# A nanobody against a gammaproteobacterial blue copper domain protein

A tryptophan in a surface loop is the most distinctive residue of the site studied here, on a blue (type 1) copper domain-containing protein from Gammaproteobacteria. Around it lie small residues, tyrosines and several acidic side chains. All structures and changes in binding described below were computed, and none was checked by experiment.

Target sequence: MPNKSRARFITSIFILAFSFGVAQAGEHEIGMAGWEFNPAELTITAGETVVWYNDDDTNHDIAFEIEFENAPTLEKPHKVRSTKRYAMTFNQPGIYRYTCKIHRDYDMKGVIIVKEADK

Starting nanobody (VHH) sequence: QVQLAESGGGLVQAGGSLRLSCAASGRTSDLEKMGWFRQAPGKERDFVAGINLGSGSTYYADSVKGRFTITRDNYKNTLYLQMDSLKPEDTAVYYCKGVLKPPGSPRFYNVWGQGTLVTVSS

Computed backbone of the complex, before any changes:
């Protein structure tokens, strides 16, 4: 029973791309409770991710003072319910100040400082 | 872990005073902040007063500024709320809250007391 060796087209090349050769994205945690972001000041490298955890029994939100990309703003804050989390990846170097709009009167604010990746 | 026990609630006439106490026990070295909250029937639990245990900074809701004073006794691990010039709208269950910030972690842990009832009659 002859089998035709070229009856099918075979595309067999799969290339697994390396994620990166220059900069490594990391994750950084920020806790929210007691009218505080902890740490209140966080320095990261461009391409890294920040994860906010609401460790409190009440709602908190995240609102950046300036508009950039899809970040939550004072006019459209992102609510983080108790025990939930929120994550953002920061790709552009800069200084990103933010607050919990619910608790502005208690000075609940933070800053993300994003540095360029090493060369 | 950490336990909080409130005391000092009761019935008082408008214009009167009460002092609430919150005794903290257990692993209290991780306590960063403590505070008082209150809940009137059918209402949400509202912030009253707080203190940062490291800096000593104090914070008050606008409705109690000038009437209530938060203090603490480091030796006894006890938080106090002195409530003066009490009004009927101060009637609520008062809760003590502790905020723990363990070293080497960005995460918080909260503890609550069981509450103490304050009734202010007109």
């Amino acid at each position: 029973m002859p089998n035709k060796s070229r009856a099918r087209f075979i595309t067999s090349i799969f290339i697994l791309a390396f994620s990166f050769g220059v900069a490594q994205a990391g994750e950084h945690e920020i806790g929210m409770a007691g009218w505080e972001f902890n740490p209140a000041e966080l320095t990261i490298t461009a391409g890294e991710t920040v994860v906010w955890y609401n460790d409190d029994d009440t709602n908190h939100d995240i609102a950046f003072e300036i508009e950039f990309e899809n970040a939550p703003t004072l006019e459209k804050p992102h609510k983080v319910r108790s025990t939930k989390r929120y994550a953002m990846t920061f790709n552009q170097p800069g200084i990103y100040r933010y607050t919990c709009k619910i608790h502005r009167d208690y000075d609940m604010k933070g800053v993300i400082i994003v540095k360029e990746a090493d060369k | 872990q950490v336990q909080l026990a409130e005391s000092g609630g009761g019935l008082v006439q408008a214009g009167g005073s009460l002092r609430l106490s919150c005794a903290a026990s257990g692993r209290t070295s991780d306590l960063e902040k403590m505070g008082w909250f209150r809940q009137a029937p059918g209402k949400e639990r509202d912030f009253v007063a707080g203190i940062n245990l490291g800096s000593g900074s104090t914070y008050y809701a606008d409705s109690v500024k000038g009437r209530f004073t938060i203090t603490r006794d480091n030796y006894k691990n006890t938080l106090y709320l002195q409530m003066d010039s009490l009004k009927p709208e101060d009637t609520a269950v008062y809760y003590c809250k502790g905020v723990l910030k363990p070293p080497g972690s960005p995460r918080f842990y909260n503890v609550w007391g069981q509450g103490t009832l304050v009734t202010v009659s007109s």

Residues are numbered sequentially along each chain, without an antibody numbering scheme. Each variant was made from, and compared with, the best design up to that point, called the current lead.

## CDR3 against the target's strands and aspartates

For the Lys97Arg variant, binding was expected to be far weaker than that of the starting design. The binder's Lys97 had formed a salt bridge with target Asp56, whereas the variant could not be placed reliably on the target. Arginine kept the charge, so the position may have depended on lysine's slimmer shape as well.

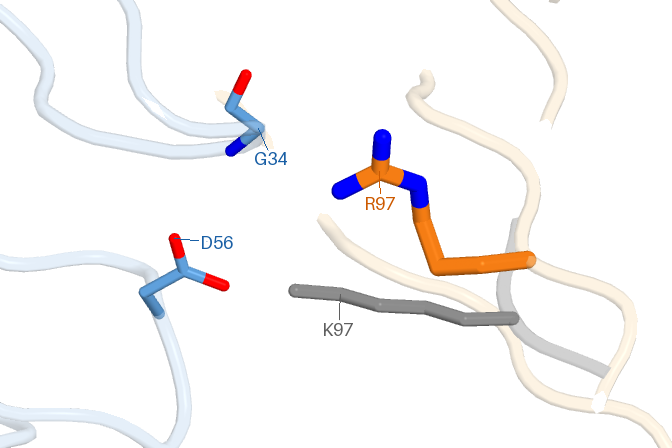
Lys97Arg near target Gly34 and Asp56, with the old side chain in gray, the new one in orange and target residues in blue. Here and below, any dashes link polar atoms that lie close in one sampled model; the text counts only contacts that most of the models share.

Following Val99Pro, the binder was predicted to hold the target about as tightly as before. Valine had rested against target Gly34, while proline only grazed Ala33 and Gly34. Binder Pro106 lost its backbone hydrogen bond to target Gly31, but binder Phe37 and Tyr60 gained contacts with target Thr58 and Tyr106, respectively, perhaps in compensation. The edit was not kept.

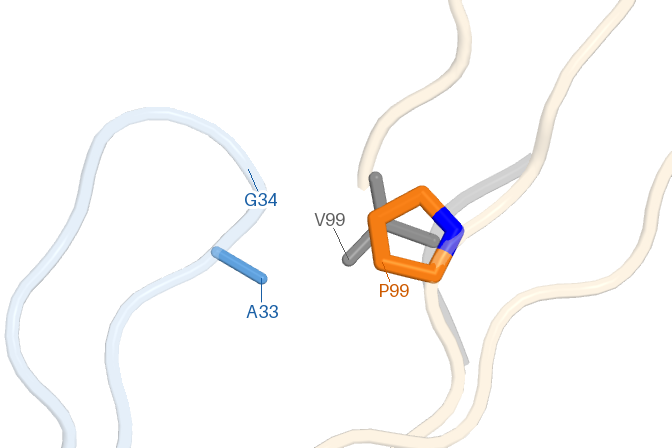
Val99Pro beside target Ala33 and Gly34.

Pro106Thr with Phe108Ser greatly weakened predicted binding. Binder Pro106 had lain against target Glu29, its backbone hydrogen-bonded to Gly31 and Asn38. Binder Phe108 had covered target Gly31, Met32, Ala33, Glu36, Asn38 and Asp55. No dependable complex emerged, and this variant alone could not assign the loss to either edit.

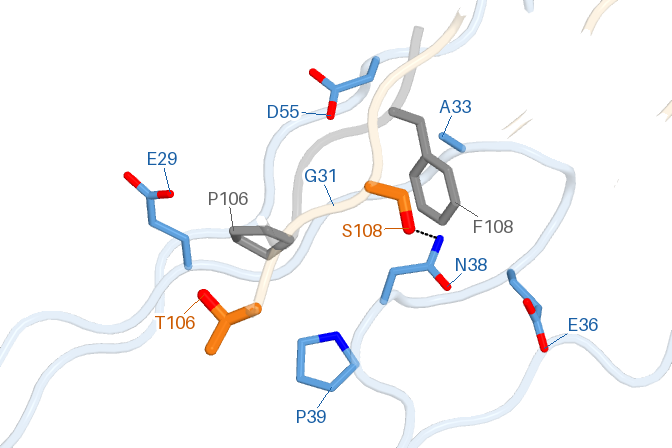
Pro106Thr and Phe108Ser among target Glu29, Gly31, Ala33, Glu36, Asn38, Pro39 and Asp55.

Phe108Gln seemed, in the model, to diminish affinity sharply, and it left the binder's placement uncertain. Small residues such as the target's Gly31 and Ala33 leave room for a flat ring to lie close to the backbone. A flexible, polar glutamine probably could not reproduce that fit.

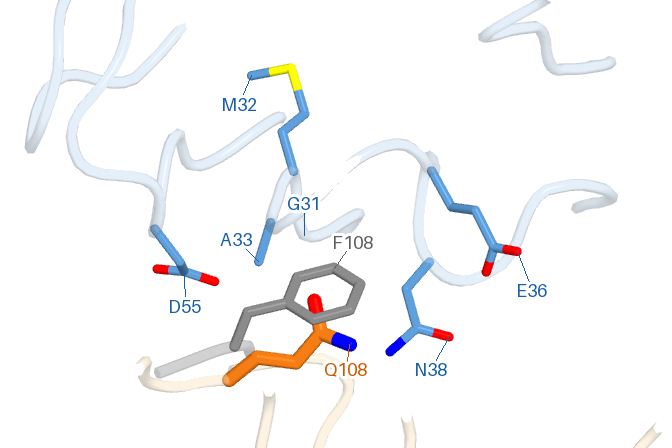
Phe108Gln over target Gly31, Met32, Ala33, Glu36, Asn38 and Asp55.

Glu32Tyr and Arg107Trp together were predicted to disfavor binding strongly. The first removed a negative charge from CDR1 near target Glu36. The second replaced an arginine that had leaned on target Tyr53 and Asp55 and formed a salt bridge with the latter. Losing that bridge was a plausible cause, but the edits were not separated and the complex could not be modelled with confidence.

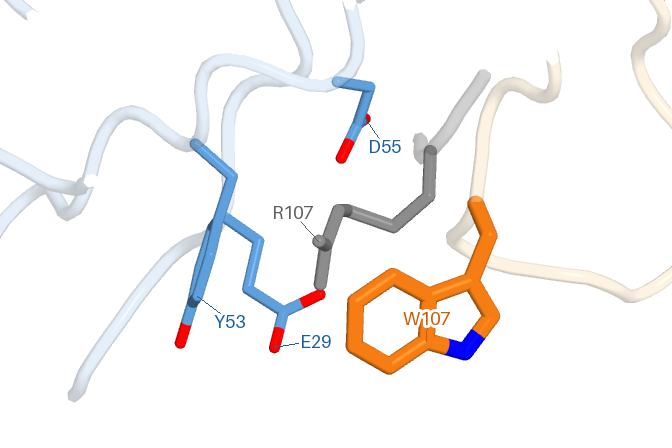
Arg107Trp near target Glu29, Tyr53 and Asp55, with the variant superimposed on the earlier design's pose.

For Phe108Ser alone, binding was expected to be much weaker than the current lead's. Serine was too small to cover the surface beneath the ring, and no reliable binding mode was found. This edit was therefore sufficient to explain the earlier double variant's result, leaving the effect of Pro106Thr unknown.

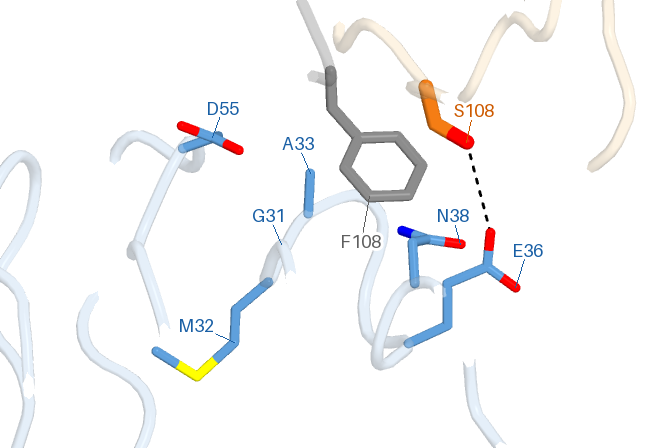
Phe108Ser over target Gly31, Met32, Ala33, Glu36, Asn38 and Asp55.

## CDR2 and the flanks of CDR3

Following Tyr59Ile, the binder was predicted to bind more tightly. The CDR2 tyrosine had made no consistent contact, whereas isoleucine settled against target Trp35 and Tyr106. A compact, branched hydrocarbon apparently suited these aromatic rings, and the variant became the current lead.

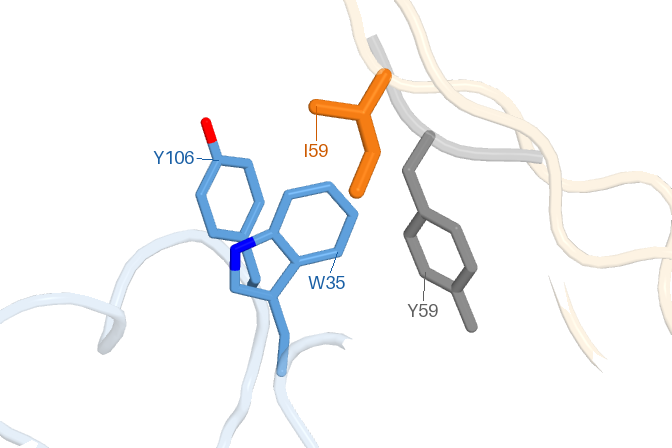
Tyr59Ile beside target Trp35 and Tyr106.

Pro106Asn left predicted binding essentially unchanged. Asparagine preserved the backbone hydrogen bonds to target Gly31 and Asn38, exchanged packing on Glu29 for a hydrogen bond to its backbone, and touched Asn38 and Pro39. The backbone bonds evidently did not require proline, although proline stayed in the current lead.

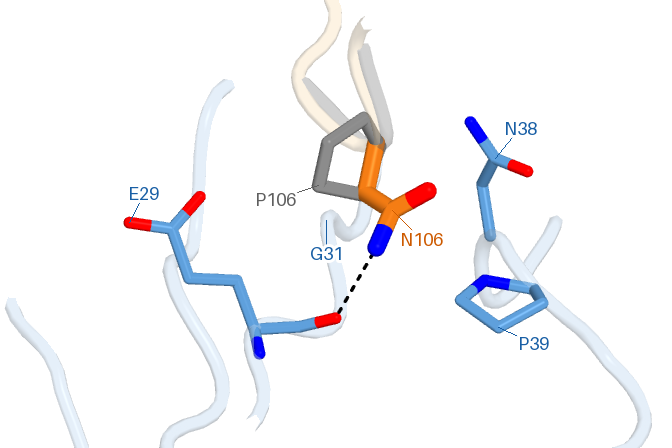
Pro106Asn among target Glu29, Gly31, Asn38 and Pro39.

Lys97Ile appeared to reduce computed affinity severely. In the current lead, the lysine formed salt bridges with target Asp56 and Asp57. Isoleucine offered no charge to these carboxylates, and the variant had no convincing placement. Together with the arginine result, this suggested a need for both the charge and the shape of lysine.

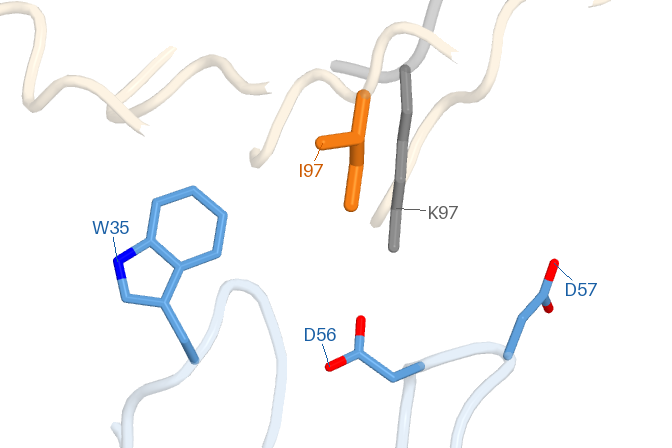
Lys97Ile near target Trp35, Asp56 and Asp57.

## CDR1 and CDR3 around target Gly34 and Glu36

Glu32Asp combined with Tyr109Asp favored binding in the prediction, and both edits entered the current lead. The contacts did not explain the gain. Binder Asp32 still sat near the like charge of target Glu36, binder position 109 made no lasting contact before or after, and binder Asn110 lost a hydrogen bond to target Asp56. Neither edit could be credited individually.

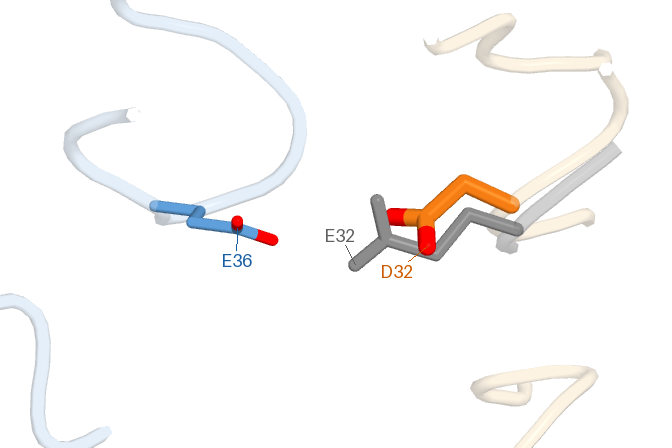
Glu32Asp near target Glu36.

For the variant carrying Ile59Tyr and Pro106Arg, binding was expected to fall far below the current lead's. The restored tyrosine did contact target Trp35 and Tyr106, as isoleucine had. Arginine kept the backbone bond to target Gly31 and reached Pro39, but lost the bond to Asn38 and the packing on Glu29. Either edit, or both, could have been responsible.

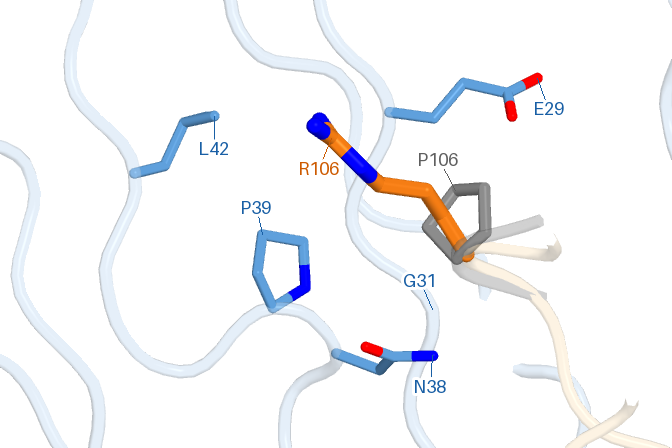
Pro106Arg among target Glu29, Gly31, Asn38, Pro39 and Leu42.

Following Phe108Tyr, the binder was predicted to bind less tightly. The ring kept most of its contacts, with a hydrogen bond to target Glu36 replacing the packing there, and binder Lys33 gained contact with target Trp35. The cost of shielding a hydroxyl from water may have outweighed the new bond. The loss was milder than those with glutamine or serine, consistent with a preference for an aromatic ring.

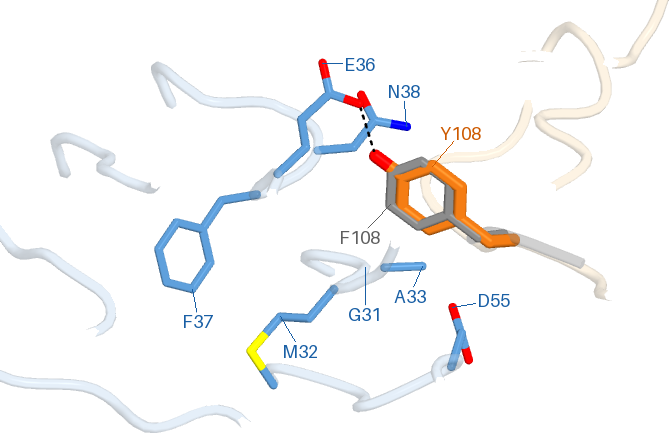
Phe108Tyr over target Gly31, Met32, Ala33, Glu36, Phe37, Asn38 and Asp55.

Val99Pro, now made in the current lead, greatly weakened predicted binding. Here valine only brushed target Ala33 and Gly34, while proline packed against Gly34, so the contacts gave no reason for the loss. Since the same edit had been neutral in the starting design, its effect apparently depended on the rest of the binder.

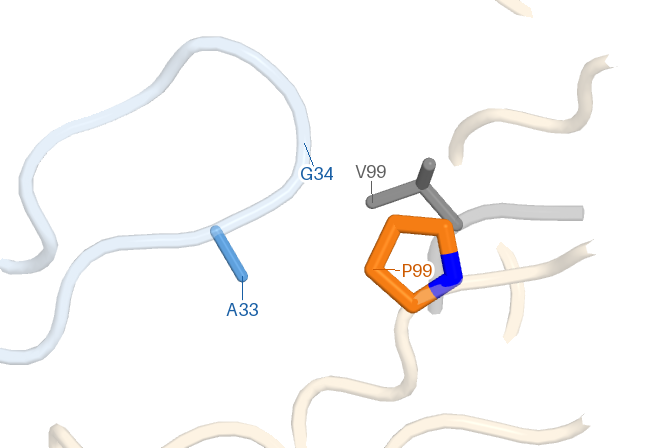
Val99Pro in the current lead, beside target Ala33 and Gly34.

Asp32Lys seemed to lower modelled affinity substantially. It removed the like-charge pairing with target Glu36, but the lysine formed neither a salt bridge nor any other stable contact with the target. The contacts thus left the result unexplained, and relieving an apparent repulsion was no guarantee of improvement.

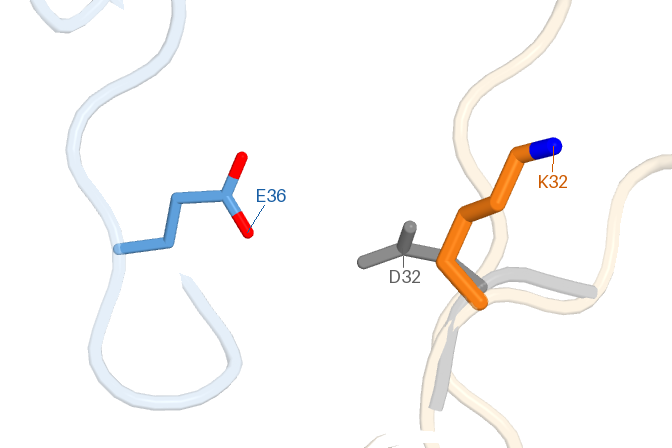
Asp32Lys near target Glu36.

Ile59Tyr together with Phe108Tyr was computed to disfavor binding heavily. Binder Tyr59 again lay against target Trp35 and Tyr106, and binder Tyr108 again hydrogen-bonded to target Glu36. The loss exceeded that from Phe108Tyr alone, which suggested that isoleucine fitted position 59 better even when tyrosine reached the same partners.

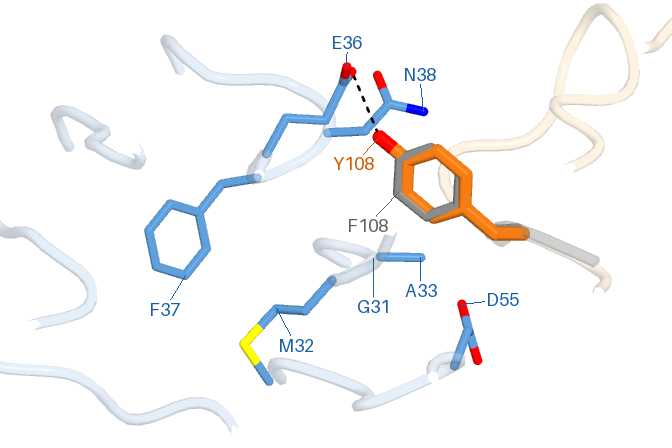
Phe108Tyr over target Gly31, Met32, Ala33, Glu36, Phe37, Asn38 and Asp55.

## The surfaces at target Asp55 and Trp35

For the Arg107Ile variant, binding was expected to be far weaker than the current lead's, and the complex could not be modelled reliably. A short, uncharged side chain could not maintain the salt bridge to target Asp55, and probably could not replace arginine's packing against Tyr53.

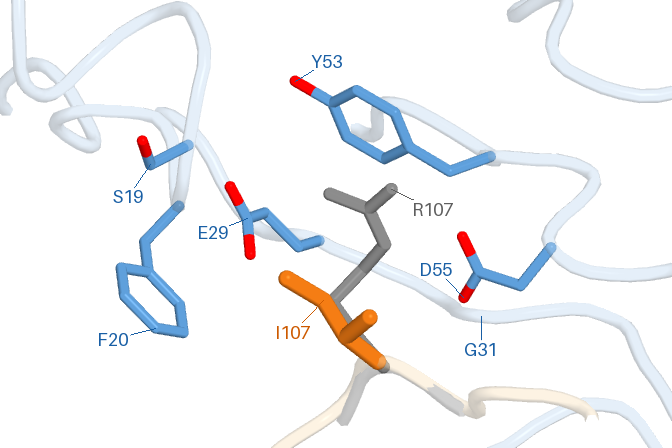
Arg107Ile near target Glu29, Gly31, Tyr53 and Asp55, with the variant superimposed on the earlier design's pose.

Following Lys33Leu, the binder was predicted to hold the target more tightly. The CDR1 lysine had touched target Gly34 and formed a salt bridge with Glu36, whereas leucine packed across Gly34, Trp35 and Glu36. Binder Asn52 gained a hydrogen bond to target Glu36, and binder Phe47 lost contact with target Trp35. Hydrophobic packing, with a new polar partner for the glutamate, apparently outweighed the lost bridge. This variant became the current lead.

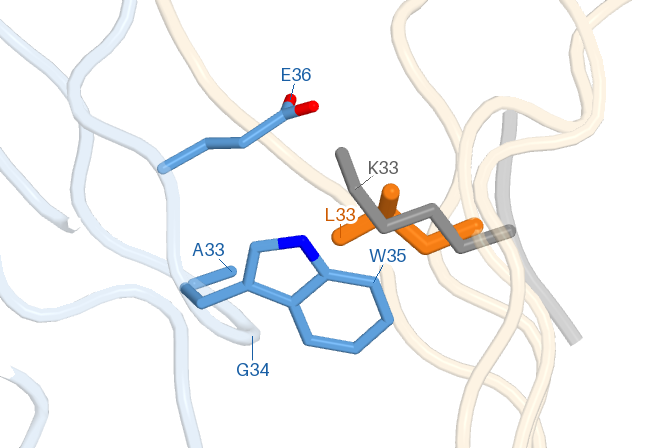
Lys33Leu beside target Ala33, Gly34, Trp35 and Glu36.

Ile51Phe with Arg107Lys weakened predicted binding by a wide margin. Binder position 51 lost its faint contact with target Trp35, although binder Phe47 regained its packing there. Lys107 kept the positive charge but only skimmed target Glu29, Asn38, Tyr53 and Asp55, without a salt bridge. Arginine's broad guanidinium group may have been needed, though a contribution from Ile51Phe could not be excluded.

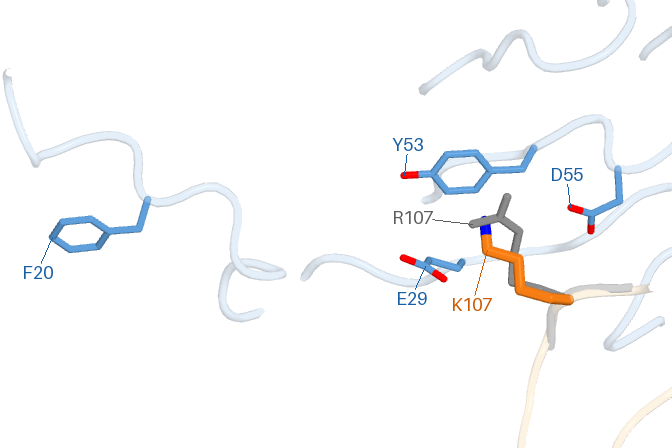
Arg107Lys near target Phe20, Glu29, Tyr53 and Asp55.

## The resulting design

The best design carried Glu32Asp, Lys33Leu, Tyr59Ile and Tyr109Asp. It was predicted to bind far better than the starting nanobody, and its interface was modelled with confidence.

Final sequence: QVQLAESGGGLVQAGGSLRLSCAASGRTSDLDLMGWFRQAPGKERDFVAGINLGSGSTIYADSVKGRFTITRDNYKNTLYLQMDSLKPEDTAVYYCKGVLKPPGSPRFDNVWGQGTLVTVSS

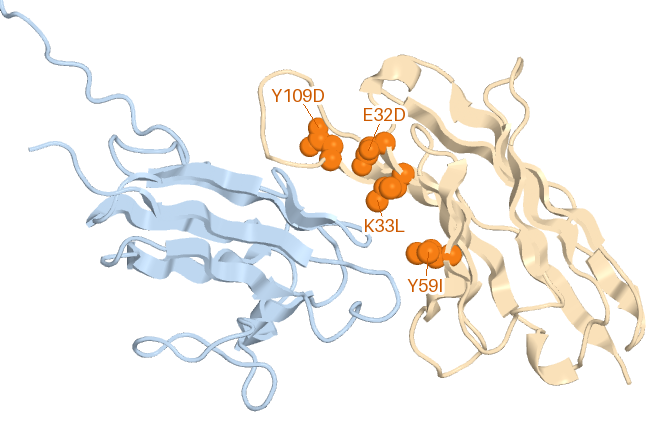
The whole final complex, with the target in pale blue, the binder in pale orange and the side chains that differ from the start as orange spheres.

## What the target wants from a binder

The predictions favored an interface carried by CDR3. Phenylalanine at binder position 108 covered the target's Gly31 to Ala33 stretch, arginine at 107 engaged target Tyr53 and Asp55, and lysine at 97 paired with target Asp56 and Asp57. Binder position 106 accepted proline or asparagine, both of which kept the backbone bonds to target Gly31 and Asn38. Around target Trp35, the models preferred medium-sized aliphatic side chains, namely leucine at binder position 33 and isoleucine at 59. Aspartates at binder positions 32 and 109 were favored as a pair, for reasons that remained unclear.

The predictions argued against polar replacements for binder Phe108, even tyrosine, against lysine at 32, and against proline at 99 in the improved binder. They also discouraged exchanging binder Lys97 or Arg107, since no variant that did so, even with the charge preserved, retained its predicted binding.